Researcher: The target is a DUF4426 domain-containing protein from Leeuwenhoekiella, possibly just one domain of it, and the binder is a 71-residue minibinder.

Target sequence: MVMKQLTISCILLFSVSSITFSQNLTESDSLKYGIAKIIKNDEVLAESFKQGAVYTIAYLNQLEPELKGYASFSFEEKGNMATKIYNLVSGGFNKKKPQPVSFTTPKGTIKFEYGQSETDSVWVRLAQYDVNNRLEANSKYLSPEHIKQLLEQ

Starting design: SIDEYIRLLIKKNGGDPNDEELFNTALEAYKTSDYELLIKLAEKYGGTPDIYQAMITIYVELMHYKKKQQQ

Structure prediction before any mutation:
């Protein structure tokens, strides 16, 4: 028996299943590219892209101290998925100790992990874990407004 | 060199570093700072979320590298 605590499974969202194979990307749909770019101190902390029905979120990985690179994840925009993700994540900004919002994929887990900024506001970081629940990448903490922008809300 | 770095990025993101169409497309994206051709190539390769993710990640890494070379 498998039990999840506050974990939300999004296997369909991040599956590489053949479901997306049948879909009708057109030239006009393919022209929608960059959505948001979050910059601090002349560094791109995170950036989102939409191509057809696919969102991609890229972020500056904090786990590689010598040479920082970018990590990323993607999901299909089915049934207003970006809005659903945003609503789940934004619900934690009002709580004292919000639990992470998690999305399970075939490659591991994507988490939105909360923390407090220096001004005591609740902020959130992106994190990616492998199938063995080992941390592979995380972002800097991002504000509620940054998350709103990345998800086109 | 930028050529060697592009091939490493392609390999890191699950592509074939000897795919010359992909290499030349990534090089053009680097030179122009424009990912449109990488996206069109992703669509040619099937347009799955994993393929878009790989192309976008290659592009973002190249832009980061390009910025560092200008400093």

How does this design sit on the target?

Modeller: The structures are computed, as is every verdict on whether binding rises, falls or holds; nothing is measured. Binder helix 4 lies across the target's strands. Its Pro49 and Tyr52 meet target Val54, its Ile56 and Val60 cover target Phe49, and its Gln53 and Thr57 hydrogen-bond to target Ser72. Further along, binder Glu61 and His64 meet target Tyr70, and binder Lys67 forms a salt bridge with target Asp42. From helix 3, binder Tyr35 and Glu36 rest against target Tyr33, and binder Ile39 against target Gln51.

Researcher: What does Y35L do in the binder's helix 3?

Modeller: The design is predicted to bind much more tightly, and becomes the best design so far. Leucine keeps the tyrosine's packing against target Tyr33 and Phe49 but gives up a hydrogen bond to the backbone of target Gly34. The binder shifts, and its Gln53 gains a hydrogen bond to target Ser74. A compact nonpolar side chain may fit these aromatic rings better.

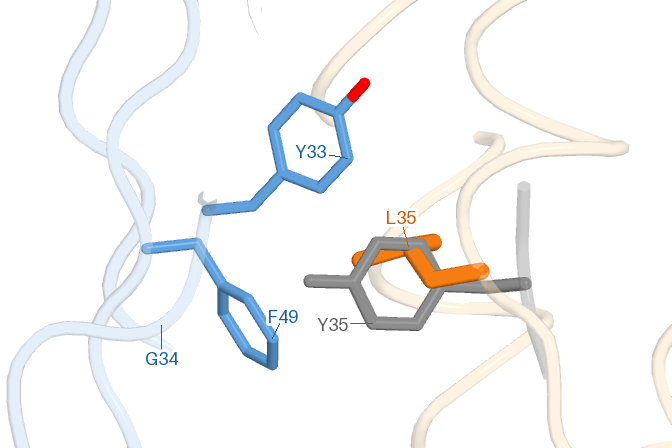
Y35L beside target Tyr33, Gly34 and Phe49, with the old side chain gray, the new one orange and target residues blue. The close-ups each come from a single predicted structure, whose polar contacts are dashed; some don't hold up in repeat predictions, and the text doesn't count them.

Researcher: Keeping Leu35, what about I39Y?

Modeller: Computed binding goes down sharply. Both side chains touch target Tyr33 and Gln51, but the binder moves, perhaps to accommodate the rigid ring. Isoleucine stays.

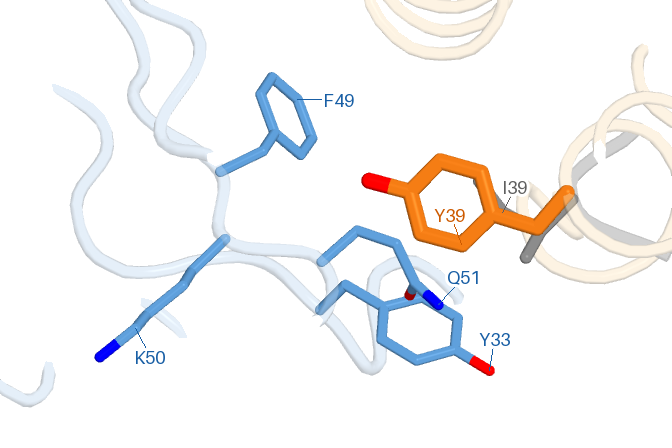
I39Y with target Tyr33, Phe49 and Gln51.

Researcher: How does E61N fare, on helix 4?

Modeller: The modelled interaction gets much stronger, so Asn61 joins Leu35 in the best design so far. Like glutamate, asparagine lies against target Tyr70 and hydrogen-bonds to its backbone, though contact with target Gly69 goes. A shorter, neutral side chain may make that bond without the cost of partly burying a charge.

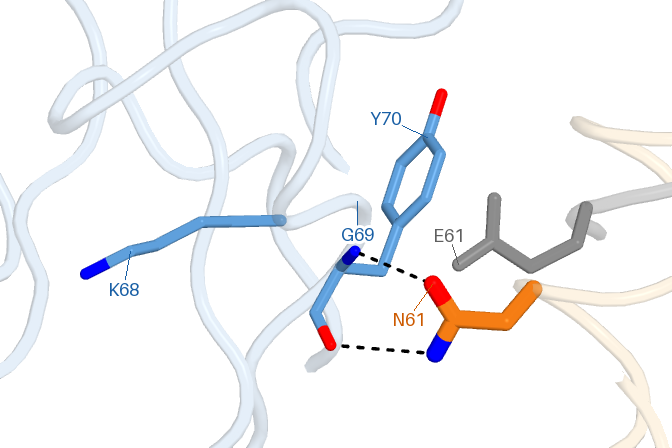
E61N near target Lys68, Gly69 and Tyr70.

Researcher: And V60W, next door?

Modeller: It is predicted to impair binding severely, and is dropped. Valine nestles against target Phe49 and Tyr70. With tryptophan the binder cannot be placed reliably, so crowding is a plausible cause, but there are no contacts to confirm it.

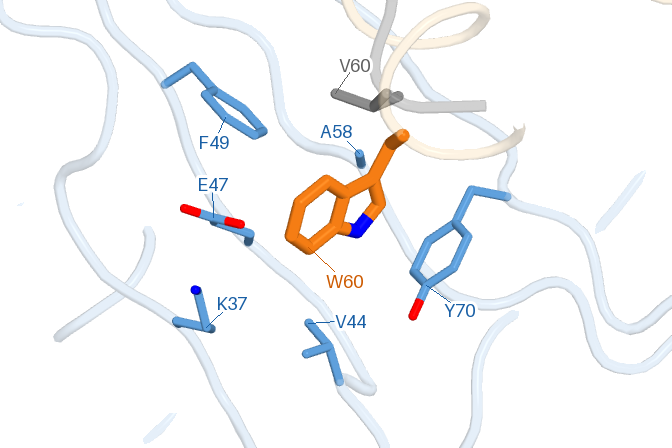
V60W among target Glu47, Phe49, Ala58 and Tyr70.

Researcher: What happens with D50Y, near the start of helix 4?

Modeller: This design is predicted to bind more weakly, so aspartate stays. It has no consistent partner on the target, and tyrosine only grazes target Ser15 and Lys107. The contacts don't explain the loss.

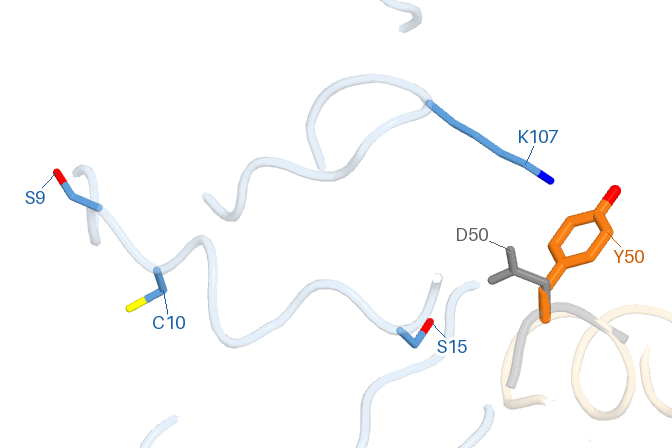
D50Y with target Ser15 and Lys107.

Researcher: What about Q53L?

Modeller: The modelled interface deteriorates badly. Glutamine hydrogen-bonds to the backbone and side chain of target Ser72, and to target Ser74. Leucine covers the same stretch of strand but can make none of those bonds, which probably accounts for the drop. Binder Glu36 also loses its hydrogen bond to target Tyr33. Glutamine is retained.

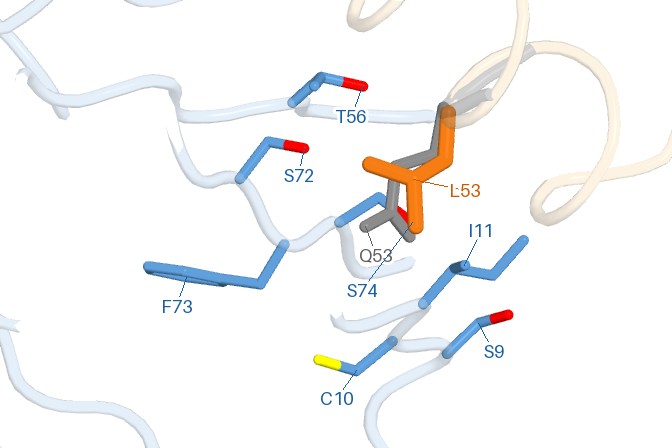
Q53L alongside target Ser72, Phe73 and Ser74.

Researcher: Back on helix 3, how does I39V compare?

Modeller: Computed binding goes down, and isoleucine is kept. Valine still reaches target Tyr33 and Gln51, but with one carbon fewer it may fill the space less well.

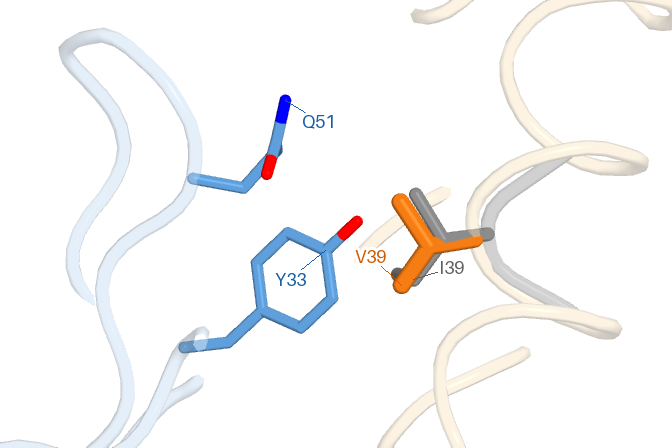
I39V beside target Tyr33 and Gln51.

Researcher: What does L9R do, over on helix 1?

Modeller: Predicted binding is essentially unchanged. Leucine has no regular contact with the target, while arginine hydrogen-bonds to the backbone of target Lys68. Binder Leu35 and Val60 also pick up target Ser30 and Ala58, respectively. Extra contacts need not bring a net gain, and the substitution is not carried forward.

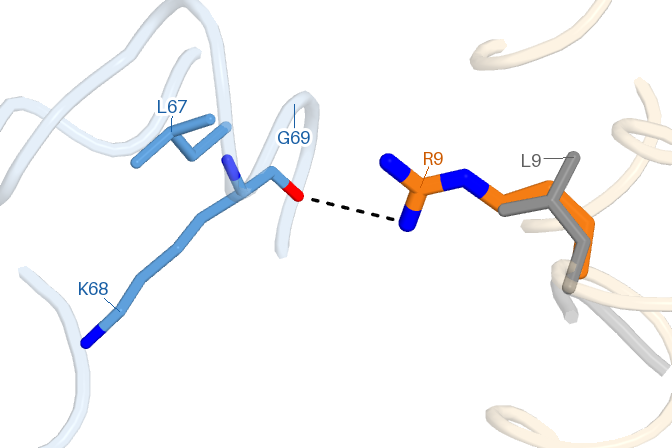
L9R near target Leu67, Lys68 and Gly69.

Researcher: And I39Y/P49H together?

Modeller: The pair is predicted to impair binding greatly, and neither is kept. Tyrosine meets target Tyr33 and Gln51, as isoleucine does, and histidine takes over proline's contact with target Val54. Binder Leu35, however, comes away from target Tyr33. I39Y alone is already very costly, so the histidine's own effect is unclear.

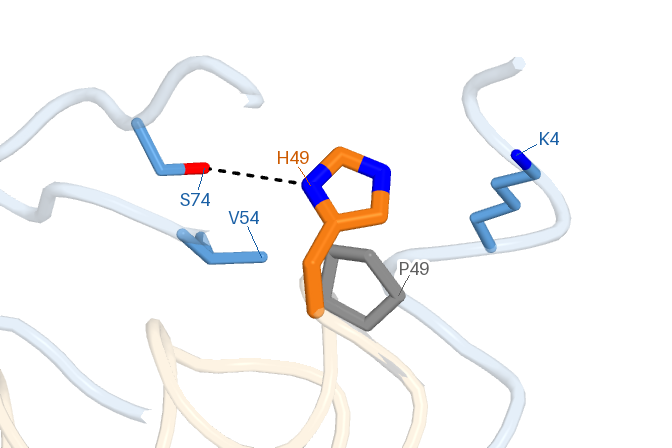
P49H with target Val54 and Ser74, the old binder laid onto the new pose.

Researcher: How about L35E?

Modeller: The modelled interaction gets weaker. Leucine's packing against target Tyr33 and Phe49 gives way to glancing contacts from target Ser30 to Gly34, and binder Gln53 loses its bond to target Ser74. A carboxylate seems poorly suited to this aromatic patch, so leucine remains.

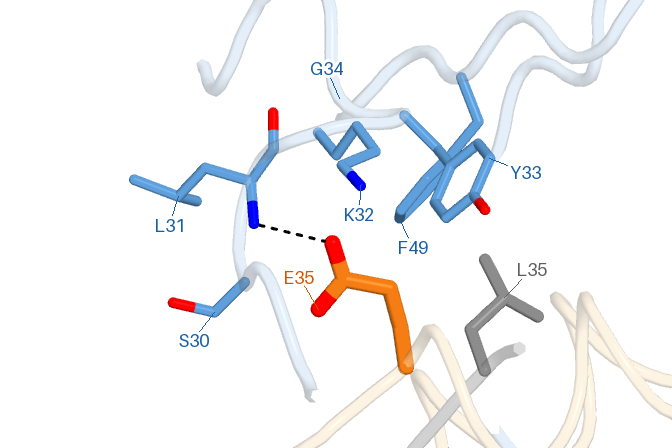
L35E with target Ser30 through Gly34, and Phe49.

Researcher: What comes of N61M?

Modeller: Computed binding goes down steeply. Methionine still lies against target Tyr70 but lacks asparagine's hydrogen bond to that backbone, probably leaving a polar group unsatisfied. The bond from binder Gln53 to target Ser74 disappears too. Asparagine stays.

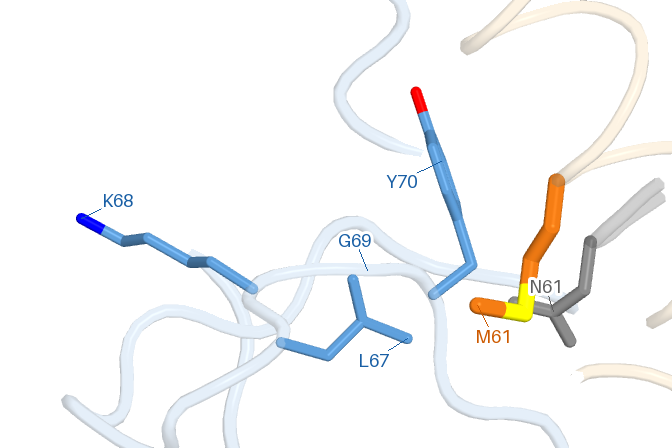
N61M beside target Lys68, Gly69 and Tyr70.

Researcher: And N13E, on helix 1?

Modeller: The modelled interaction is about as strong as before. Asparagine only brushes target Phe14, and glutamate finds no lasting partner, so little seems to be at stake. The best design so far stands.

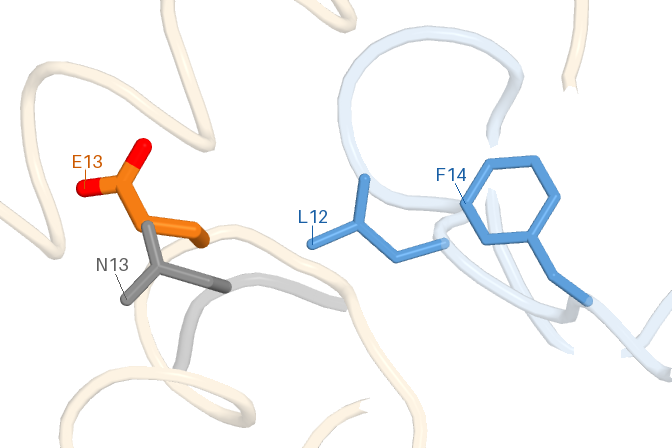
N13E with target Leu12 and Phe14.

Researcher: What about N13H at the same position?

Modeller: Computed binding again holds level, and asparagine is kept. Histidine also loses the light touch on target Phe14. Binder Thr57 and Val60 gain packing against target Ser72 and Ala58, respectively, with no evident benefit.

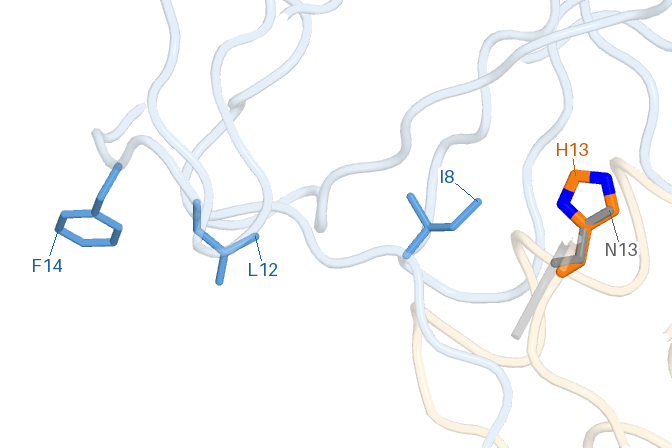
N13H with target Ile8, Leu12 and Phe14.

Researcher: How does I39M/P49M fare?

Modeller: The modelled interface improves, and both substitutions enter the best design so far. Binder Met39 keeps isoleucine's contacts with target Tyr33 and Gln51. Where proline meets only target Val54, binder Met49 also reaches target Ser74 and Phe75. Flexible nonpolar chains may mould well to these surfaces, but neither substitution appears alone, so the credit belongs to the pair.

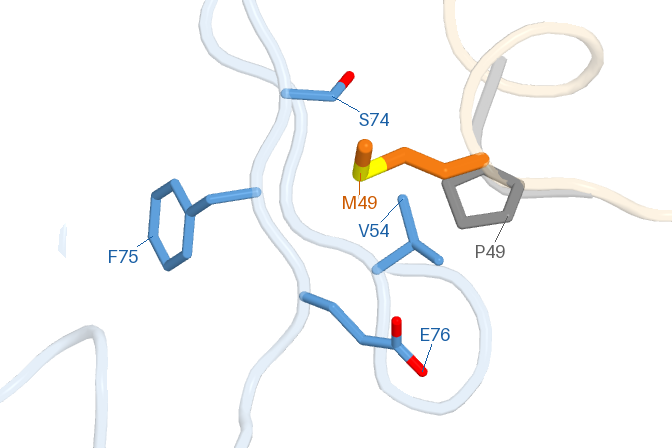
P49M with target Val54, Ser74 and Phe75, the old binder laid onto the new pose.

Researcher: With both methionines in place, what does N61F do?

Modeller: The design is predicted to bind far more weakly, so asparagine remains. Phenylalanine rests against target Gly69 and Tyr70 without the backbone hydrogen bond, and binder Tyr52 loses contact with target Val54. Nonpolar bulk apparently cannot replace a short polar group here.

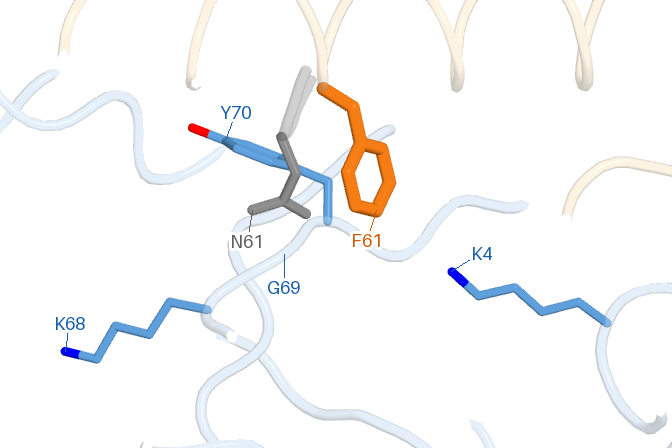
N61F near target Lys68, Gly69 and Tyr70.

Researcher: And I56F/T57I, in the middle of helix 4?

Modeller: The modelled interaction gets much weaker, and the pair is set aside. Binder Phe56 keeps isoleucine's contacts with target Phe49 and Thr56, adding target Glu47 and Ala58. Binder Ile57 trades threonine's hydrogen bond to target Ser72 for packing along target Tyr70, Ala71 and Ser72. Crowding, the lost bond or both could be responsible.

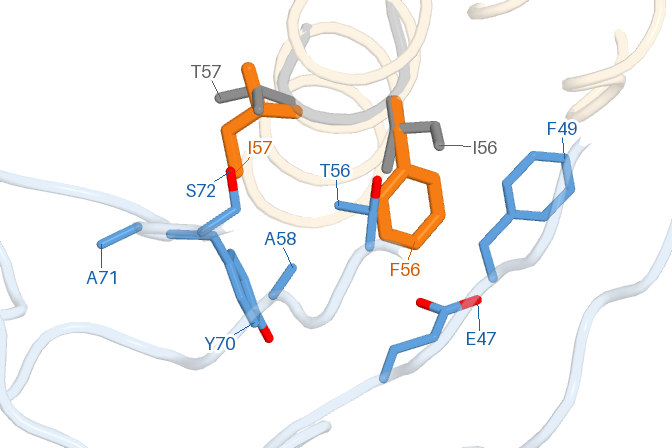
I56F/T57I with target Phe49, Thr56, Tyr70 and Ser72, the old binder laid onto the new pose.

Researcher: Which design ranks highest overall?

Modeller: The one carrying Y35L/I39M/P49M/E61N. It is predicted to bind much more tightly than the starting design, and its interface is modelled with confidence.

Final design: SIDEYIRLLIKKNGGDPNDEELFNTALEAYKTSDLELLMKLAEKYGGTMDIYQAMITIYVNLMHYKKKQQQ

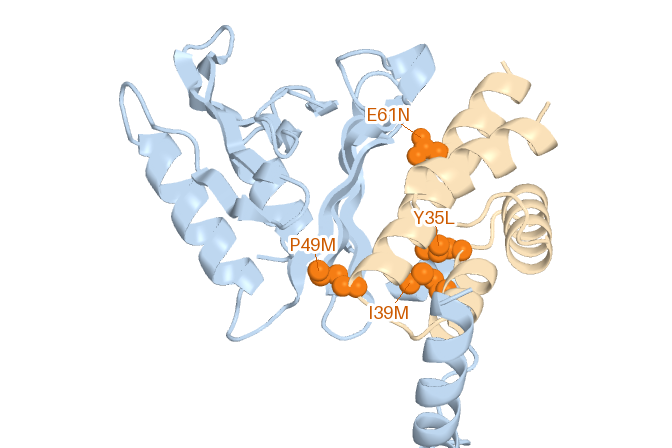
The whole final complex, with the target pale blue, the binder pale orange and the Y35L/I39M/P49M/E61N side chains as orange spheres.

Researcher: So what does this target want from a binder?

Modeller: The predictions favor moderately sized nonpolar side chains over the target's aromatic residues: binder Leu35 on target Tyr33 and Phe49, binder Ile56 on target Phe49, and binder Val60 on target Phe49 and Tyr70. Methionines at binder positions 39 and 49 are favored as a pair.

Along the target strand from Tyr70 to Ser74, they favor neutral hydrogen-bonding groups, especially binder Gln53 and Asn61, which both engage the backbone. Binder Thr57 adds a bond to target Ser72, though its contribution is not isolated. Binder Glu36, Glu43, Tyr52, His64 and Lys67 complete the interface, but no substitution probes them.

The predictions disfavor tyrosine or glutamate at binder position 35, tyrosine or valine at 39, tyrosine at 50, leucine at 53, tryptophan at 60, and glutamate, methionine or phenylalanine at 61, as well as I56F/T57I together. They are largely indifferent to the substitutions at 9 and 13. Overall, they reward matching size and polarity to each patch of the target more than simply adding contacts.